The target is the tail terminator from Methyloversatilis, or possibly one domain of it: MSRARIRKLFESRLKNWADSETPAVPIAWENTNFDPPKGQPWMRCTLIPADTESEYVEGADRRYVGVLALNLFVPRGQGAGPAEAIVAELEALFPANLTLTDSGFTVRTTTPLSAGRADPEPDVFGVPMSLRYYAQT

The starting design was a 72-residue minibinder: SSPYASLTEYENKVQIKNLQLALRIVVDEARANPGDEQKQEDARAVYRTLERHLADAQRLYREARRRRLAAQ

The two are predicted to dock like this:
Amino acid sequence: MSRARIRKLFESRLKNWADSETPAVPIAWENTNFDPPKGQPWMRCTLIPADTESEYVEGADRRYVGVLALNLFVPRGQGAGPAEAIVAELEALFPANLTLTDSGFTVRTTTPLSAGRADPEPDVFGVPMSLRYYAQT
Amino acid sequence: SSPYASLTEYENKVQIKNLQLALRIVVDEARANPGDEQKQEDARAVYRTLERHLADAQRLYREARRRRLAAQ
């Protein structure tokens, strides 16, 4: 299914980055059990498709659009620097007009990964990040 | 679509903020391209989908909060 191919392309790129960090950044993937680590940064990765899964005959709309959502969680009390460094690396990893290809199947980012402001609540130090993508067949 | 397992109250709060950020991005892209009908249609599809996910995330947050309070 095209959703699985889109997921594979994004998750593989993110995983390669996360595994290359020192220390490696743990990622909570969809449909997996995950125990958030204490005292270190970690992330959740979610793909949000906005297309139907129905198949169409040639000539029908074959565009696949959606959002890649990343949530970065940083320990309380470490200041803004560690989170900002990770965000900057992720913004460089996922620029606008990034093209990812798997055996002739192509996904393109239509916006750069953009970070929002974390909720200032004492119990939550998460940084939301999102980009929009499309793919076509 | 992927089934969401129970998220913690903490994670649900951050997910709500992510969905709000994503909604803003989609609106900003549409506003930047007012004459591009395909981009407008794509943005509307993404917006509707994100609204559903936001409503689900808010429900999951309330459920997680109730469970935490009941455990106290």

The site was a face of target strands, including W42, I48, V67, N71, F73 and S130, bordered by loops bearing T111, A115 and D119. The binder laid two helices across it, with its N-terminal loop at one edge. All structures and binding outcomes here come from computation, not from experiment.

We began with K17->M, in the binder's first helix, where the lysine rested against target D119. Predicted binding improved, and this variant became the working design. The methionine kept that contact and reached target P128, while binder Y10 gained hydrogen bonds to the backbone of target D119 and G126. A flexible, nonpolar side chain probably suited the proline ring better than a charged one.

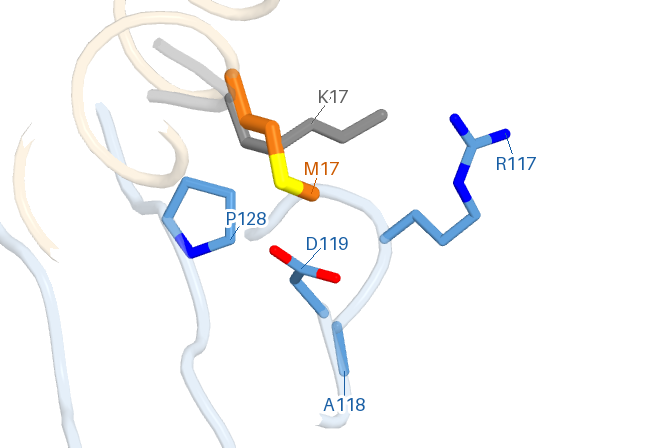
K17->M beside target D119 and P128, with the old side chain in gray, the new one in orange and target residues in blue. Only one of the repeated predictions is pictured each time, with dashes for its possible hydrogen bonds; the text follows the consensus of the predictions, so the two can differ.

Next came P3->E, in the binder's N-terminal loop, where the proline only grazed target E30. The variant ranked far lower, and the model could not place it reliably on the target. Proline may have stiffened the loop, or the new negative charge may have been repelled by E30, but neither explanation could be checked.

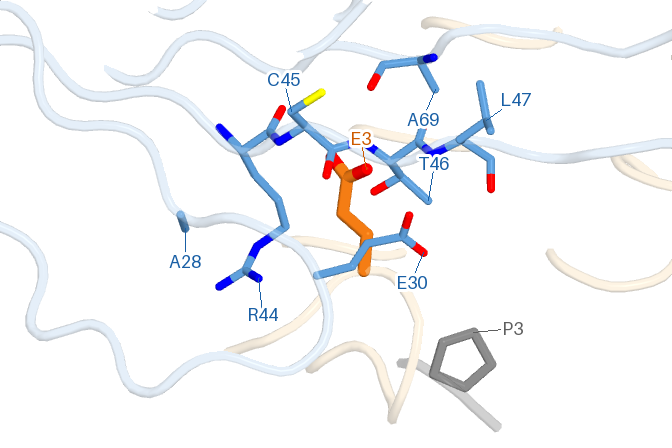
P3->E laid onto the earlier design's pose, near target E30, R44 and T46.

Along the same loop, L7->W replaced a leucine that leaned on target R44. The result was a large predicted loss. The tryptophan met target P36 and W42 instead, and binder Y10 lost its hydrogen bonds to the target backbone. The bulky ring seemed to need a different berth, unsettling its neighbours.

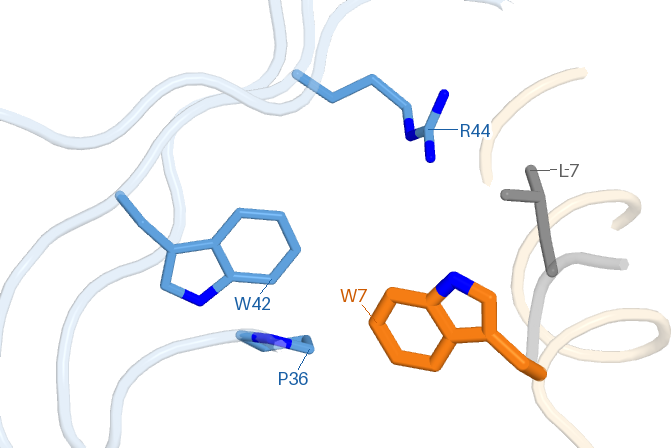
L7->W with target P36, W42 and R44.

In the first helix, K13->R exchanged a lysine that formed salt bridges with target D119 and E121. By the model, this variant was much less likely to bind, and no dependable pose emerged. The positive charge was preserved, so the cause may have been arginine's longer reach or broader tip.

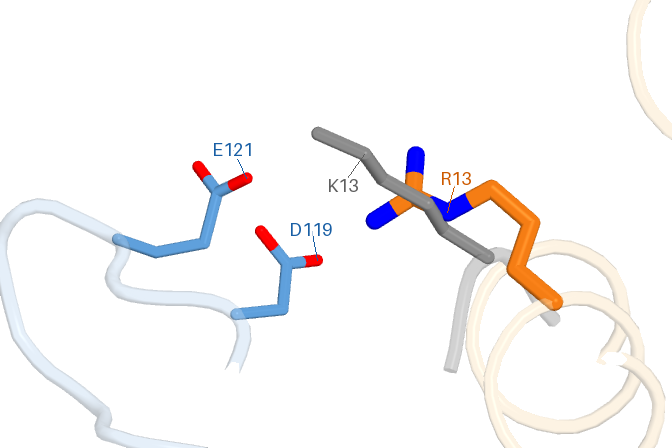
K13->R superimposed on the earlier design's pose, with target D119 and E121.

The change I25->L concerned a binder isoleucine seated against target T111 and S130. Predicted binding was reduced. Leucine retained those partners and added target R132, while binder E11 lost touch with target W42. Since the two side chains are isomers, shape probably mattered more here than an extra contact.

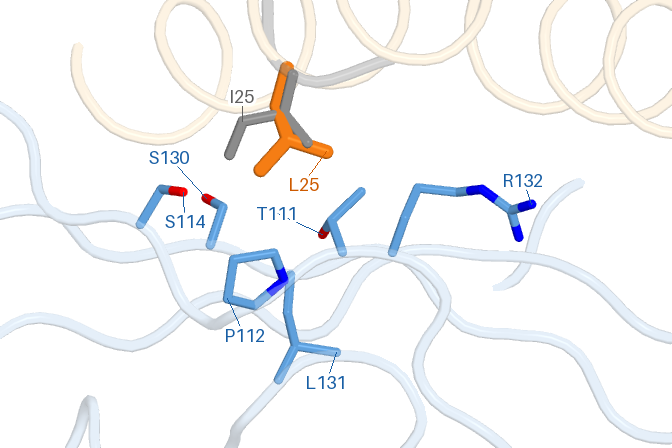
I25->L with target T111, S130 and R132.

On the binder's second helix, L50->H replaced a leucine lying over target I48 and V67. Predicted binding was essentially unchanged, and the leucine stayed. Histidine covered the same residues and hydrogen-bonded to the I48 backbone. Binder Q15 also gained a hydrogen bond to target T46, but binder Y4, L7 and Y10 gave up contacts, so gains and losses may have cancelled.

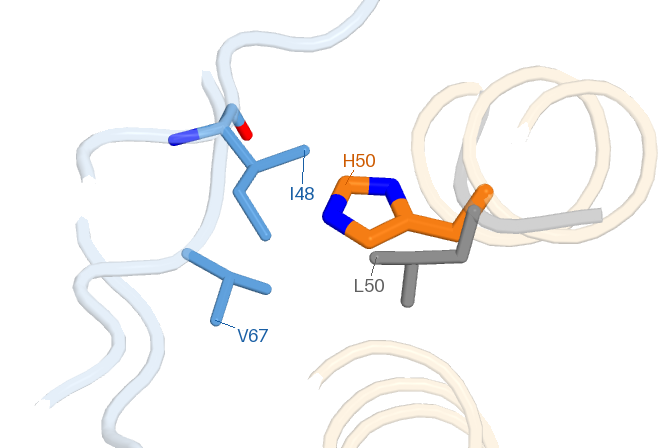
L50->H with target I48 and V67.

One turn along, H53->M altered another binder residue that touched target I48. The variant ranked about level with the working design and was not kept. Methionine met the same isoleucine, suggesting that either side chain could supply the modest cover needed there.

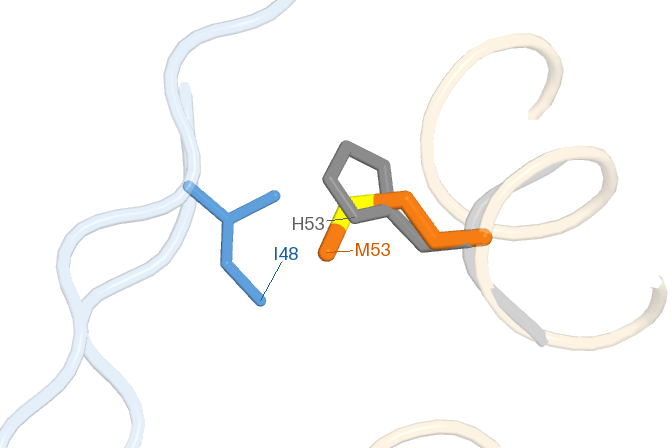
H53->M with target I48.

Back in the binder's N-terminal loop, Y4->L replaced a tyrosine resting on target T46. Predicted binding fell sharply, and the model found no convincing placement. That contact had also vanished in the L50 and H53 variants at no net cost, so it did not explain the result. The tyrosine may have helped to shape the loop itself.

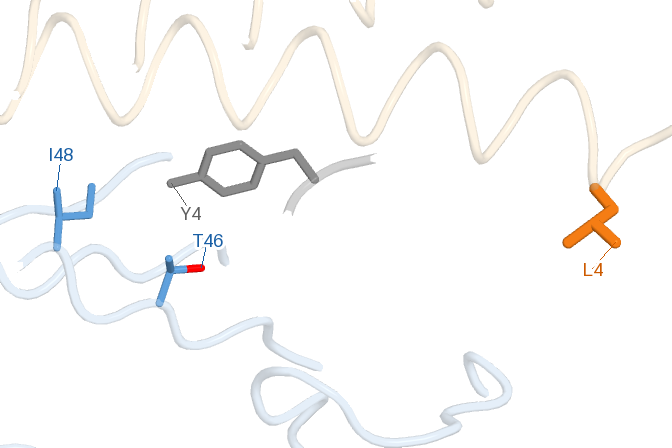
Y4->L laid onto the earlier design's pose, with target T46 and I48.

With E11->F, the change fell on a first-helix glutamate that lay against target W42 and F73 and formed a salt bridge with target R44. This variant ranked lower. The phenylalanine touched only R44, and binder L7 lost its own contact with that arginine. The likely cost was surrendering a charge pair without gaining any packing against the target's aromatic rings.

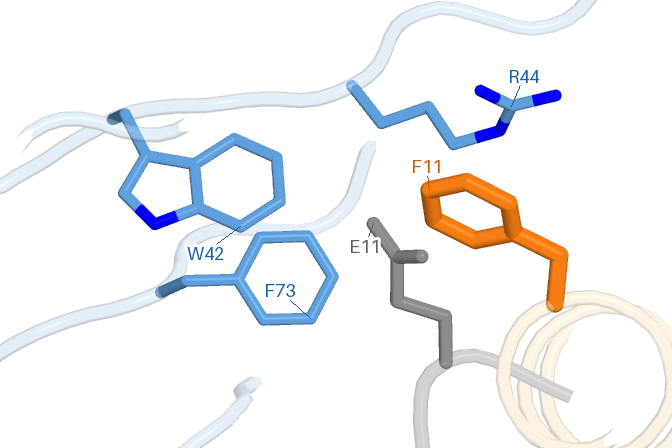
E11->F with target W42, R44 and F73.

The change R48->L involved a second-helix arginine that had no consistent partner on the target. Predicted binding held about steady, and the arginine was retained. Leucine found no lasting partner either, as one would expect for a position outside the interface.

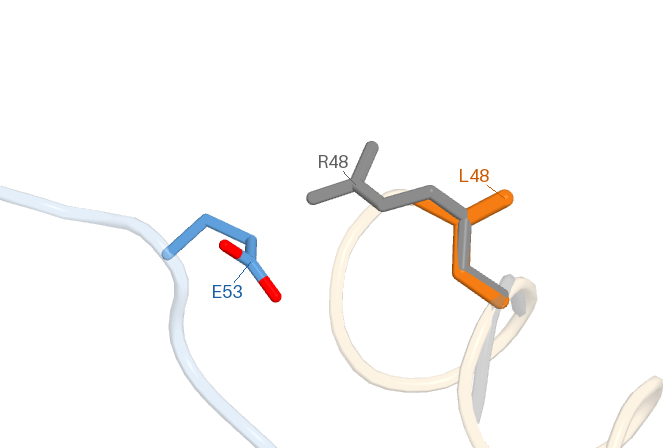
R48->L with target E53.

In the first helix, L21->F replaced a leucine nestled among target A115, G116, P128, M129 and S130. A large predicted loss followed. The ring touched target S114, A115 and G116 but no longer reached the strand from P128 to S130. Phenylalanine was probably too bulky for the space between strand and loop.

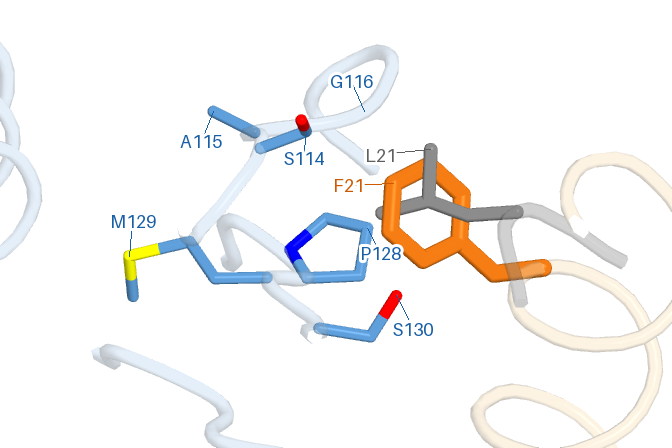
L21->F with target S114 to G116 and P128 to S130.

The change Y10->H acted on a binder tyrosine that touched target F73, E121 and V124 and hydrogen-bonded to the backbone of D119 and G126. The variant ranked higher and became the working design, now carrying M17 and H10. Histidine gave up V124 and G126, kept the rest, and added a hydrogen bond to the D119 side chain. A smaller polar ring may have been a better match for this acidic loop.

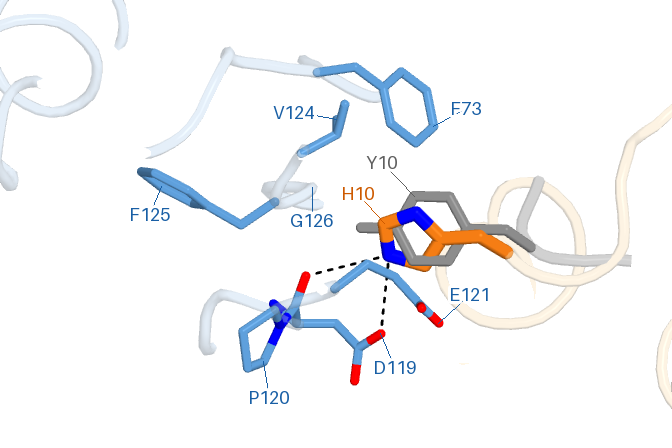
Y10->H with target F73, D119, E121, V124 and G126.

On that background, L21->N revisited the binder leucine, which now contacted target A115, M129 and S130. Predicted binding was about the same, so leucine remained. Asparagine touched target G116 and hydrogen-bonded to S130 and the backbone of S114. These bonds plausibly made up for lost nonpolar packing, and together with the phenylalanine result they suggested that size mattered more than polarity here.

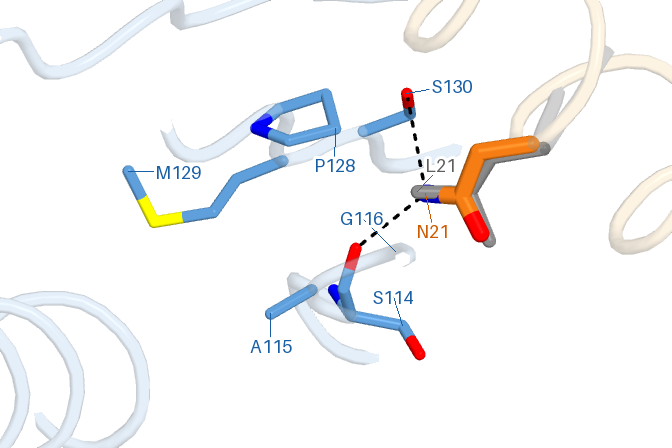
L21->N with target S114, G116 and S130.

In the second helix, T49->V replaced a threonine that sat against target A50. By the model, the variant was about as likely to bind, and it was set aside. Valine kept A50 and also met target I48 and P49. It has nearly the shape of threonine, which may be why the wider contact made so little difference.

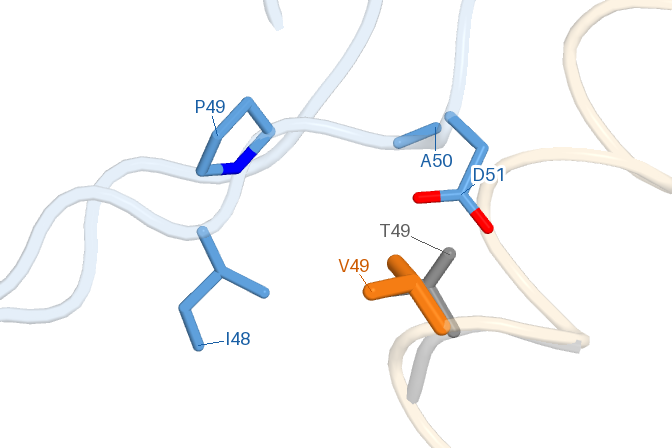
T49->V with target I48, P49 and A50.

The change Y4->L was then made in the current working design, where the binder's tyrosine merely brushed target I48. The predicted loss was large, again without a trustworthy pose. So faint a contact could hardly account for it, and a role for tyrosine in organizing the binder's loop remained a guess.

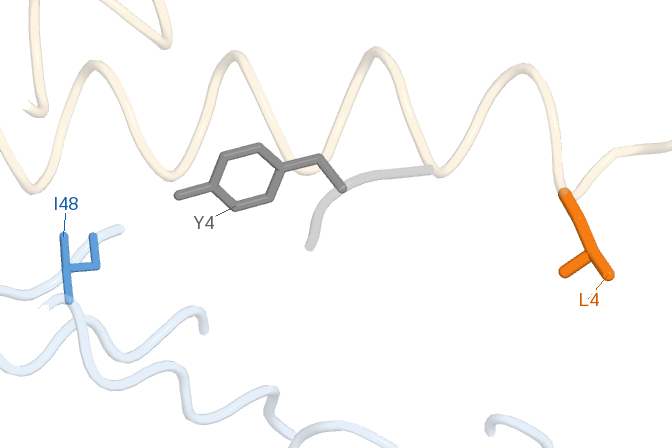
Y4->L superimposed on the earlier design's pose, with target I48.

With I25->V, we returned to the binder isoleucine against target T111 and S130. This variant ranked far lower. Valine, shorter by one carbon, lost S130 and scarcely reached T111. Taken with the leucine result, this suggested that the spot needed both the length and the branching of isoleucine.

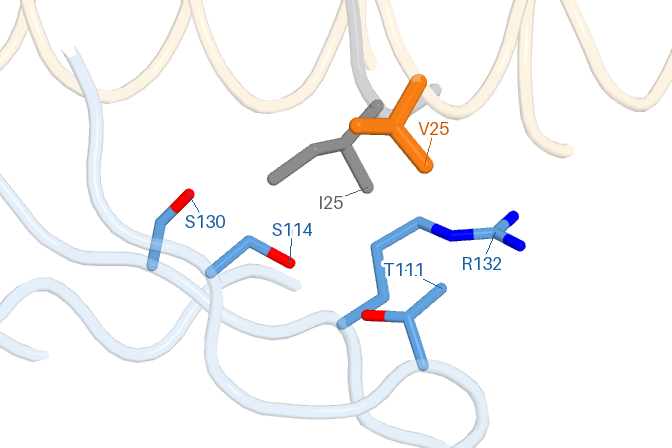
I25->V with target T111, S114 and S130.

The best design overall therefore carried K17->M and Y10->H. It ranked far above the start, and its predicted interface was confident.

Its sequence was: SSPYASLTEHENKVQIMNLQLALRIVVDEARANPGDEQKQEDARAVYRTLERHLADAQRLYREARRRRLAAQ

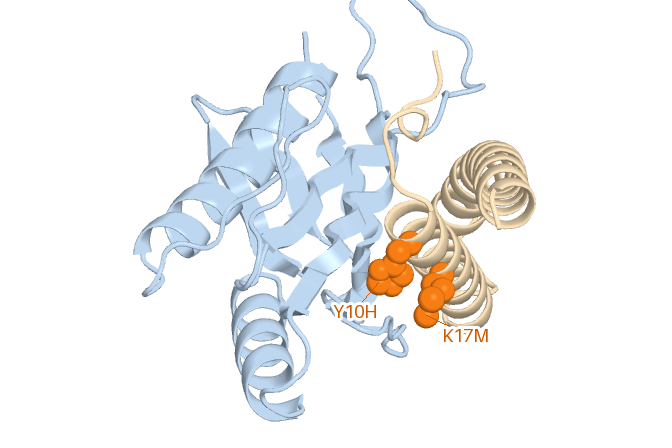
The final complex, with the target in pale blue, the binder in pale orange and the side chains that differ from the start as orange spheres.

So what did this target want from a binder? The predictions favored a closely fitted first helix. Beside the target's D119 loop, that meant a small polar ring at binder position 10, lysine at 13 and methionine at 17, which in the final model lay against target R117 and D119. They also favored glutamate at 11 to pair with target R44, a medium-sized leucine or asparagine at 21, and isoleucine at 25 against target T111 and S130.

Other modelled contacts were never tested by a change. Binder V14 lay against target F73, Q15 hydrogen-bonded to target N71, and N18 bonded to target N71, S130 and nearby backbone. Salt bridges joined binder E29 to target R132 and binder D42 to target R63. The second helix was forgiving where it was probed, at positions 48, 49, 50 and 53, though none of those changes brought a predicted gain.

The predictions argued against large aromatic side chains at binder positions 7, 11 and 21, and against assuming that a similar residue would do at 13 or 25. They also favored leaving the binder's P3 and Y4 in place, however little of the target those residues touched.